Scientist: The target is competence protein CoiA from Limosilactobacillus reuteri, possibly just one domain: MLIAVHNDQLVLAENAKSDMAYYCPGCGQGVILRRGKHKITHYAHKKGNDCGFSEGETLEHLKGKKQIYQWAQKHHWNPQLEVYFPTIAQRPDILLEINGHTVAVEFQCSPLSLEKLLARNEGYRQLKIPVWWILGSPYLRNLRNKKMVDYRMKLATQLVVNKKRHSA

The starting minibinder is: MTLDELAKLMEGFMKVYGEAVGKMPKSEFVRRNEALKAELLKLDPEAVVKPKAKADPKTGLVTKHDVTVIVDL

This is the structural model for those sequences.
């Protein structure tokens, strides 16, 4: 995570102080400030946490999310990192404002179940927020990893099926 | 695809999205989204674009809409 709470204020991990307590904006649990090993300062949940938003956050995901954030800043889209929507229990990686409309960006670097994908899309649809899924290195066409290529194709196919009827 | 190419397409999709409800015939919503999809597919042939719209049967104007886009950078 790149954002956490201290004294009811959102604090970027880059601006955090090592001797302060920080909390997850979503679950309210304490988070650990990590720096030096990954060249990206970030917050991590403690071992044994049950926060669904802490799963699978790799160095690629953190770096890519920061790059997308900086790109959106250059385009003047007023990007916001890791904003929670309590009504749908979801946290997009980035929110954008484009032509006066909120857009959610999901940066996906690991396999995501179809059930989770459909549930996330439905949540954003209920809020009338369009969503853009940006795929990371596991989904790159230039990689000859057939498992990851097949995963991307399954995601695309299941979005079509959900429009007409739900697939189990 | 470059990030700058993606940014131009994102702005195009959001213009159609913002103009649709109560103002745009469903046939026009479909046509404009199909044109933007065609441009995106030139840059990312495996992109997924899933526009959805419902229209008022009396007016033919969009009443609800949604767009999901999946791209590879």
């Amino acid at each position: 995570m790149l954002i956490a709470v201290h004294n009811d204020q959102l604090v970027l991990a880059e601006n955090a102080k090592s001797d302060m307590a920080y909390y997850c904006p979503g679950c309210g649990q304490g988070v650990i400030l990590r720096r030096g090993k990954h060249k990206i300062t970030h917050y991590a949940h403690k071992k044994g946490n049950d926060c669904g938003f802490s799963e699978g956050e790799t160095l690629e995901h953190l770096k890519g999310k920061k790059q997308i954030y900086q790109w959106a800043q250059k385009h003047h889209w007023n990007p916001q990192l890791e904003v929670y929507f309590p009504t749908i229990a979801q946290r997009p990686d980035i929110l954008l404002e484009i032509n006066g409309h909120t857009v959610a960006v999901e940066f996906q670097c690991s396999p995501l179940s179809l059930e989770k994908l459909l549930a996330r899309n439905e949540g954003y649809r209920q809020l009338k927020i369009p969503v853009w899924w940006i795929l990371g290195s596991p989904y790159l066409r230039n990689l000859r990893n057939k498992k990851m290529v097949d995963y991307r194709m399954k995601l695309a196919t299941q979005l079509v099926v959900n429009k007409k009827r739900h697939s189990a | 695809m470059t990030l700058d190419e993606l940014a131009k397409l994102m702005e195009g999709f959001m213009k159609v999205y913002g103009e649709a409800v109560g103002k745009m015939p469903k046939s026009e919503f479909v046509r404009r989204n199909e044109a933007l999809k065609a441009e995106l597919l030139k840059l990312d042939p495996e992109a997924v674009v899933k526009p959805k719209a419902k229209a008022d049967p009396k007016t033919g104007l969009v009443t609800k809409h949604d767009v999901t886009v999946i791209v590879d950078l």

Colleague: All structures here are modelled, and each change's effect is inferred from the predicted interface rather than measured.

Scientist: What do Y17F, D44E and V48I do to the binder?

Colleague: Together they are computed to be strongly unfavorable, leaving no reliable pose. In the parent, Y17 on the first helix rests on target P130 and hydrogen-bonds to the target's K128 backbone. Phenylalanine lacks the hydroxyl for that bond. Binder D44 grazes target R152 and V48 meets target A156, so enlarging either might also matter.

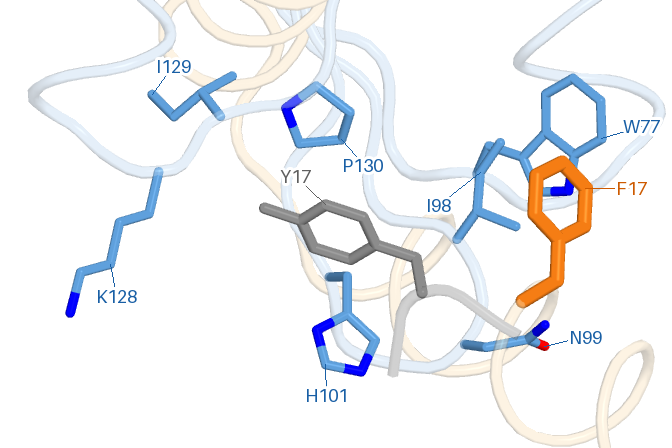
Y17F near target K128 and P130, overlaid on the parent's pose, with the old side chain gray, the new orange and target residues blue. Only one of the repeated predictions is pictured each time, with dashes for its possible hydrogen bonds; only those that persist from model to model count as bonds in the text.

Scientist: How about L3Q, A47R and P51G?

Colleague: This variant is computed to be very unfavorable, with no dependable placement. Glutamine makes position 3 polar where leucine lay against target W71, and A47R puts a positive charge near target R152. Binder P51 had no lasting contact, though glycine could loosen its strand.

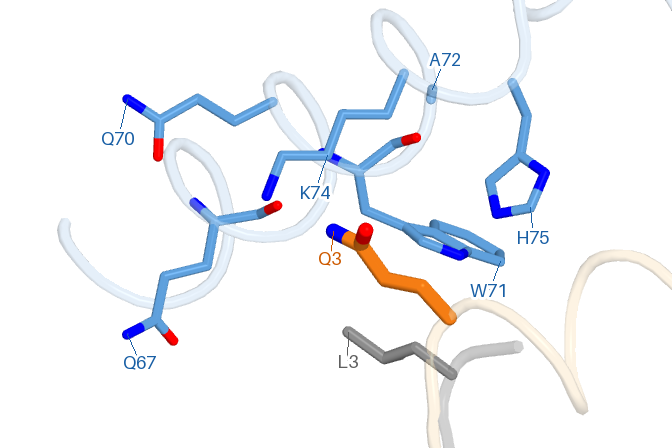
L3Q near target W71 and H75, overlaid on the parent's pose.

Scientist: And F13M, I70P and D72K?

Colleague: They are computed to be highly unfavorable, and the pose becomes uncertain. Binder I70 sits against target W133, L135 and L159, in a strand that pairs with the target's own; proline could distort that pairing. D72K turns a salt bridge with target R152 into potential repulsion, while F13M removes a ring from target W132.

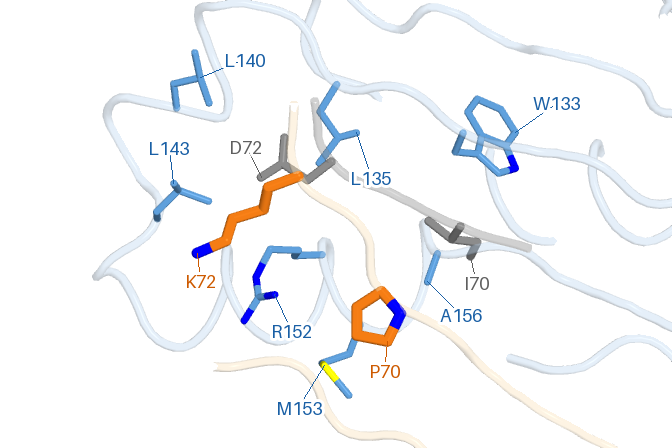
D72K and I70P with target W133, L135 and R152.

Scientist: What happens with L6Q, M10Y and V71L?

Colleague: The combination is computed to be strongly unfavorable, without a credible pose. Binder L6 and M10 both cover target W71 and W132, where glutamine may be too polar and tyrosine too bulky. V71L also reshapes a strand side chain lying on target I134.

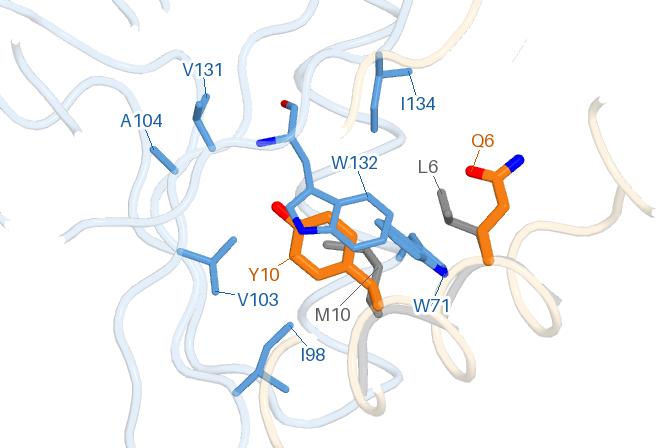
M10Y and L6Q near target W71 and W132, overlaid on the parent's pose.

Scientist: Take E11V, K15G and T68A.

Colleague: That set is computed to be very unfavorable. Valine still touches target W77 but loses glutamate's hydrogen bond to it. Binder positions 15 and 68 had only glancing contacts, yet glycine may weaken the helix and alanine the strand. The binder shifts, losing Y17's contacts and V71's backbone pairing with target L135.

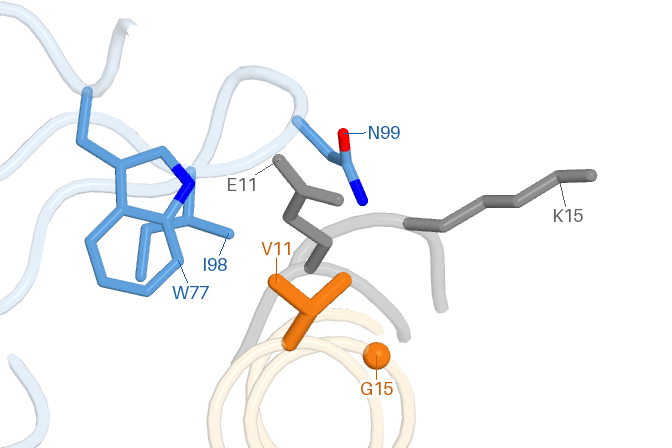
E11V and K15G with target W77, I98 and N99.

Scientist: What about L3H, F13Y and K50L?

Colleague: These are computed to be unfavorable. Binder H3 keeps the backbone hydrogen bond to target W71 but not leucine's packing, while Y13 still meets target W132. Position 50 leaves target L159 and V160, and binder M14 and Y17 lose contacts too. Reduced cover of W71 is one plausible cause.

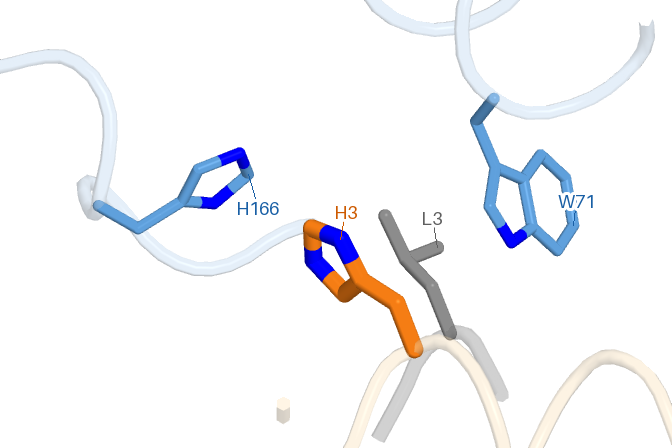
L3H beside target W71.

Scientist: Suppose we combine L6W, Y17L and G18N.

Colleague: The result is computed to be highly unfavorable, with no trustworthy pose. Tryptophan may crowd the space binder L6 fills at target W71 and W132. Leucine cannot make Y17's hydrogen bond, and asparagine adds bulk where G18 skims target H101.

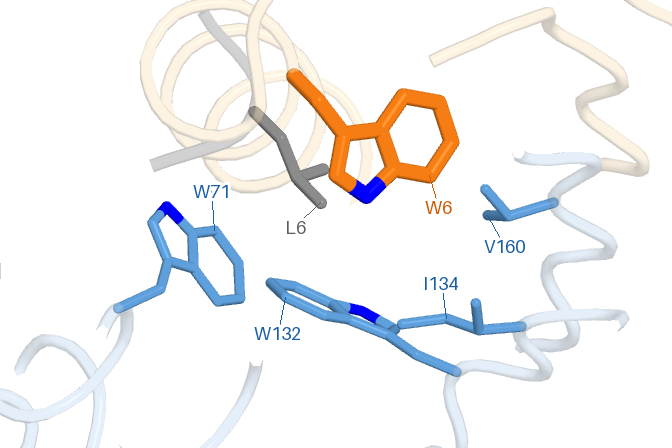
L6W with target W71, W132 and I134.

Scientist: How do L9E, E11F and I70M fare?

Colleague: They are computed to be strongly unfavorable; no convincing complex emerges. L9E brings charge to the edge of target W132, E11F gives up the hydrogen bond to target W77, and I70M puts a flexible side chain against target W133 and L135. Any could contribute.

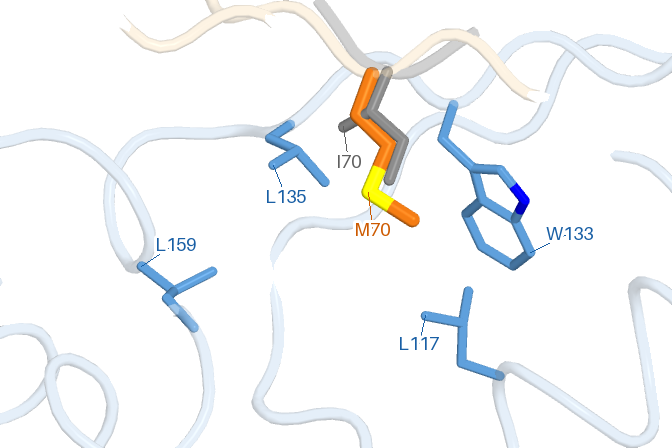
I70M with target W133, L135 and L159.

Scientist: And A7K, M10Q and F13M?

Colleague: This variant is computed to be very unfavorable, its placement unresolved. Binder A7 nestles among target W71, H75 and W77, probably leaving little room for lysine. M10Q adds polarity to the neighboring hydrophobic patch, and F13M takes the ring off target W132.

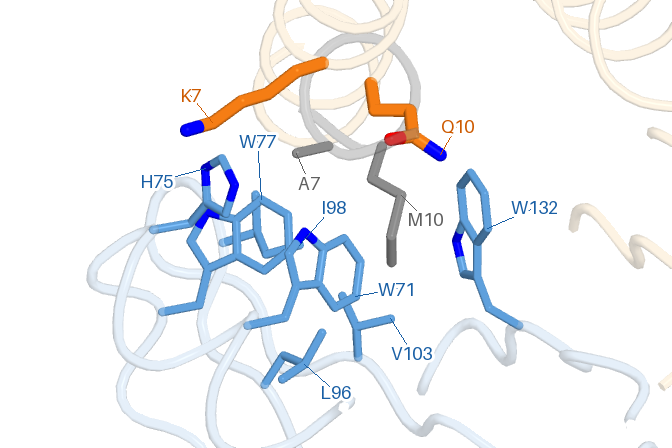
M10Q and A7K near target W71, W77 and W132, overlaid on the parent's pose.

Scientist: What comes of E11R, K50R and D72E?

Colleague: Together they are computed to be favorable, and this variant becomes the parent. The longer E72 keeps the salt bridge to target R152 and contact with L140 while also reaching L135. Binder V67 and T68 newly engage target V131. R11 lies on target W77 without the old hydrogen bond, and R50 has no stable partner. Better strand contact may explain the gain, but no single replacement can be credited.

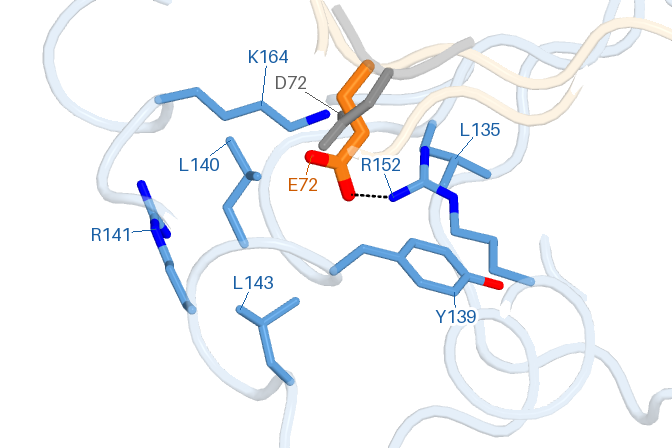
D72E with target L135, L140 and R152.

Scientist: From there, what about L6S, Y17L and E72Q?

Colleague: That trio is computed to be unfavorable. Serine trades packing on target W71 and W132 for a hydrogen bond to W132. Leucine retains target P130 but loses the bond to K128. Glutamine exchanges the salt bridge for hydrogen bonds to the target backbone at L135 and G136. The new bonds apparently don't repay the losses.

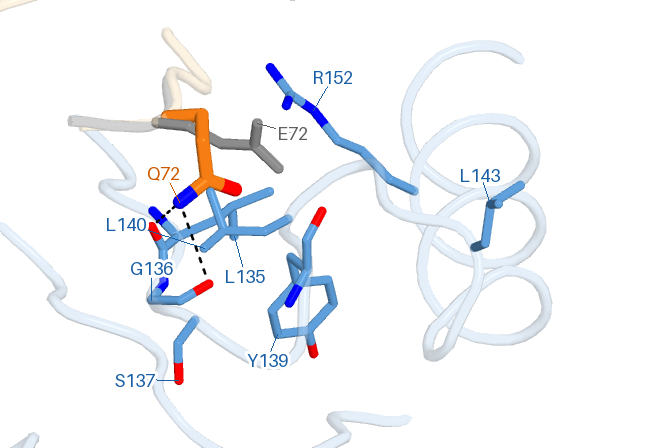
E72Q with target L135, G136 and R152.

Scientist: And D4E, L6N and G18N?

Colleague: They are computed to be highly unfavorable, yielding no reliable pose. Binder D4 and G18 only brush the target, so I suspect the polar asparagine replacing L6 against target W71 and W132, though it isn't isolated.

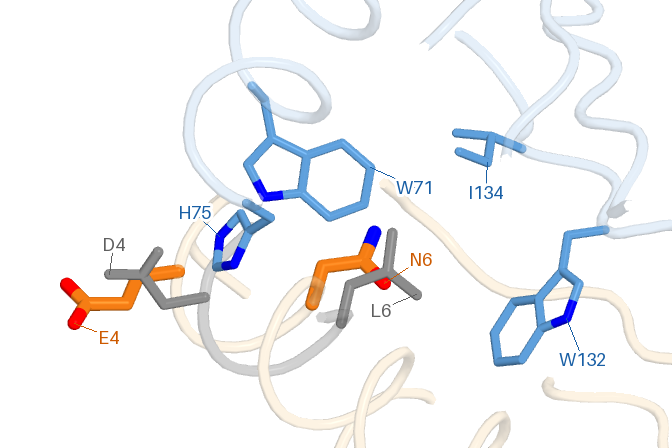
L6N and D4E near target W71, H75 and W132, overlaid on the parent's pose.

Scientist: Consider L6R, M14Y and Y17M.

Colleague: These are computed to be strongly unfavorable, with the pose left in doubt. Arginine brings length and charge to the target's tryptophans. Tyrosine may not fit where binder M14 settles among target I98, H101, V103 and P130, and methionine lacks Y17's ring and hydroxyl.

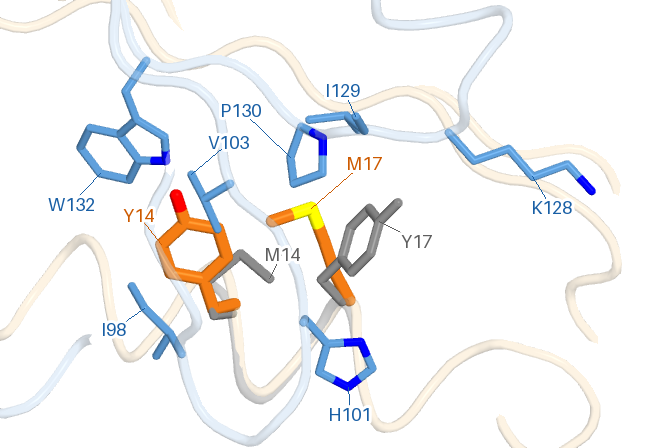
M14Y and Y17M near target I98, H101 and P130, overlaid on the parent's pose.

Scientist: What of M14E, Y17R and A47H?

Colleague: The variant is computed to be very unfavorable. Binder E14 and R17 both hydrogen-bond to target H101, and E14 also to W132, while H47 loses alanine's slight touch on target R152. The binder moves, and V67 and T68 release target V131. Placing a charge against target I98 and V103 may cost more than those bonds return.

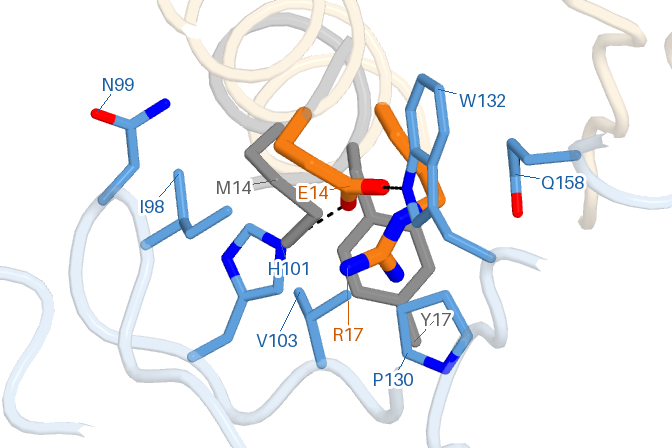
M14E and Y17R with target I98, H101 and W132.

Scientist: How about M10I, K54Y and K64N?

Colleague: This set is computed to be favorable and becomes the parent. Neither lysine had a lasting contact. Now Y54 and N64 both lie against target R125, and N64 hydrogen-bonds to the target's I129 backbone. Removing positive charges near an arginine may help. I10 keeps target W77 and W132 but leaves W71 and I98. The pose shifts, bringing binder L9 onto W132 and breaking Y17's bond to target K128, so that bond seems dispensable.

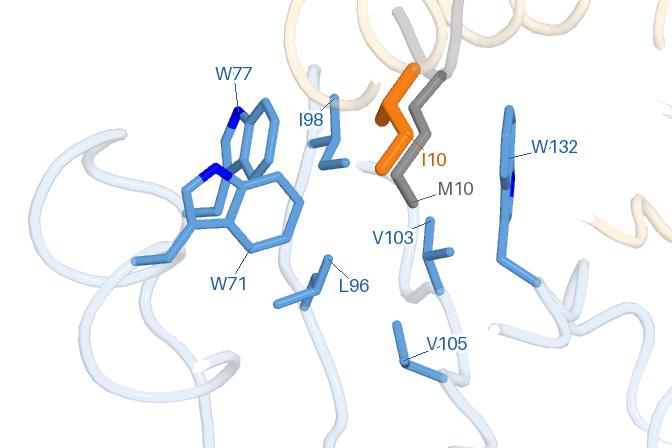
M10I with target W71, W77 and W132.

Scientist: And L6A, R11K and D66E?

Colleague: Their effect is computed to be about neutral, so the parent stays. Alanine gives up most of L6's packing, and lysine keeps target W77 but drops R11's hydrogen bond to H75. E66 preserves aspartate's contacts with target N121 and V131. Binder I10 gains target I98, perhaps compensating.

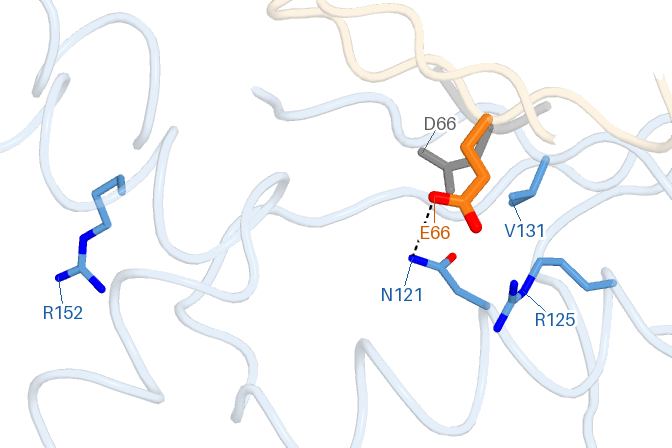
D66E with target N121 and V131.

Scientist: What about L6D, D66N and E72Y?

Colleague: They are computed to be highly unfavorable, with no dependable pose. Aspartate puts charge where L6 meets target W71, W132 and I134. D66N neutralizes the partner of target N121, and E72Y swaps an acid for a bulky ring at target L140.

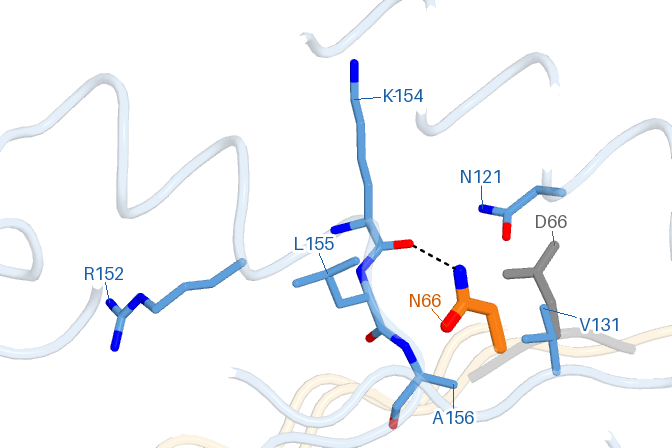
D66N with target N121 and V131.

Scientist: Which design comes out best?

Colleague: The one carrying E11R, K50R, D72E, M10I, K54Y and K64N, whose interface is confidently modelled and computed to be far more favorable than the start's: MTLDELAKLIRGFMKVYGEAVGKMPKSEFVRRNEALKAELLKLDPEAVVRPKAYADPKTGLVTNHDVTVIVEL

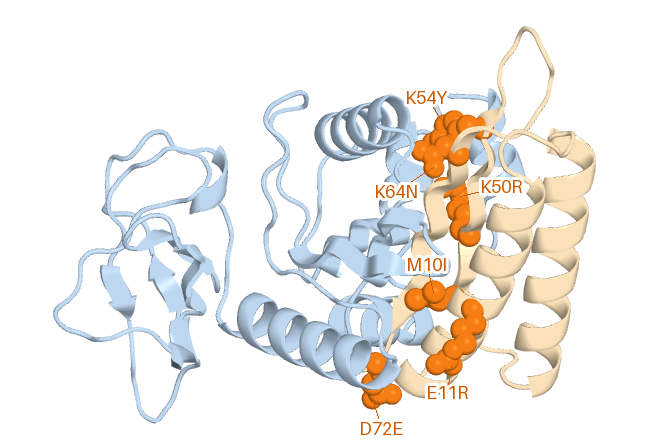
The final complex, with the target pale blue, the binder pale orange and changed side chains as orange spheres.

Scientist: So what does this target want?

Colleague: The predictions favor a nonpolar helix face and a paired strand, though grouped replacements leave individual preferences tentative. On the binder's helix, L3, L6, L9, I10 and F13 cover the target's W71, W77 and W132. Position 7 stays small, arginine or lysine suits 11, M14 meets target I98 and V103, and Y17 rests on target P130. Position 6 can tolerate alanine, but every variant making it polar or much larger fares worse.

On the strand, binder V67, V69 and V71 pair with the backbone of target V131, W133 and L135, while I70 and L73 add hydrophobic contact. Uncharged Y54 and N64 suit target R125, and an acid at 66 suits target N121. Glutamate is favored at 72, although its salt bridge is absent from the final model. The predictions argue against proline in this strand, bulky rings at 10 or 14, and trading nonpolar packing for hydrogen bonds.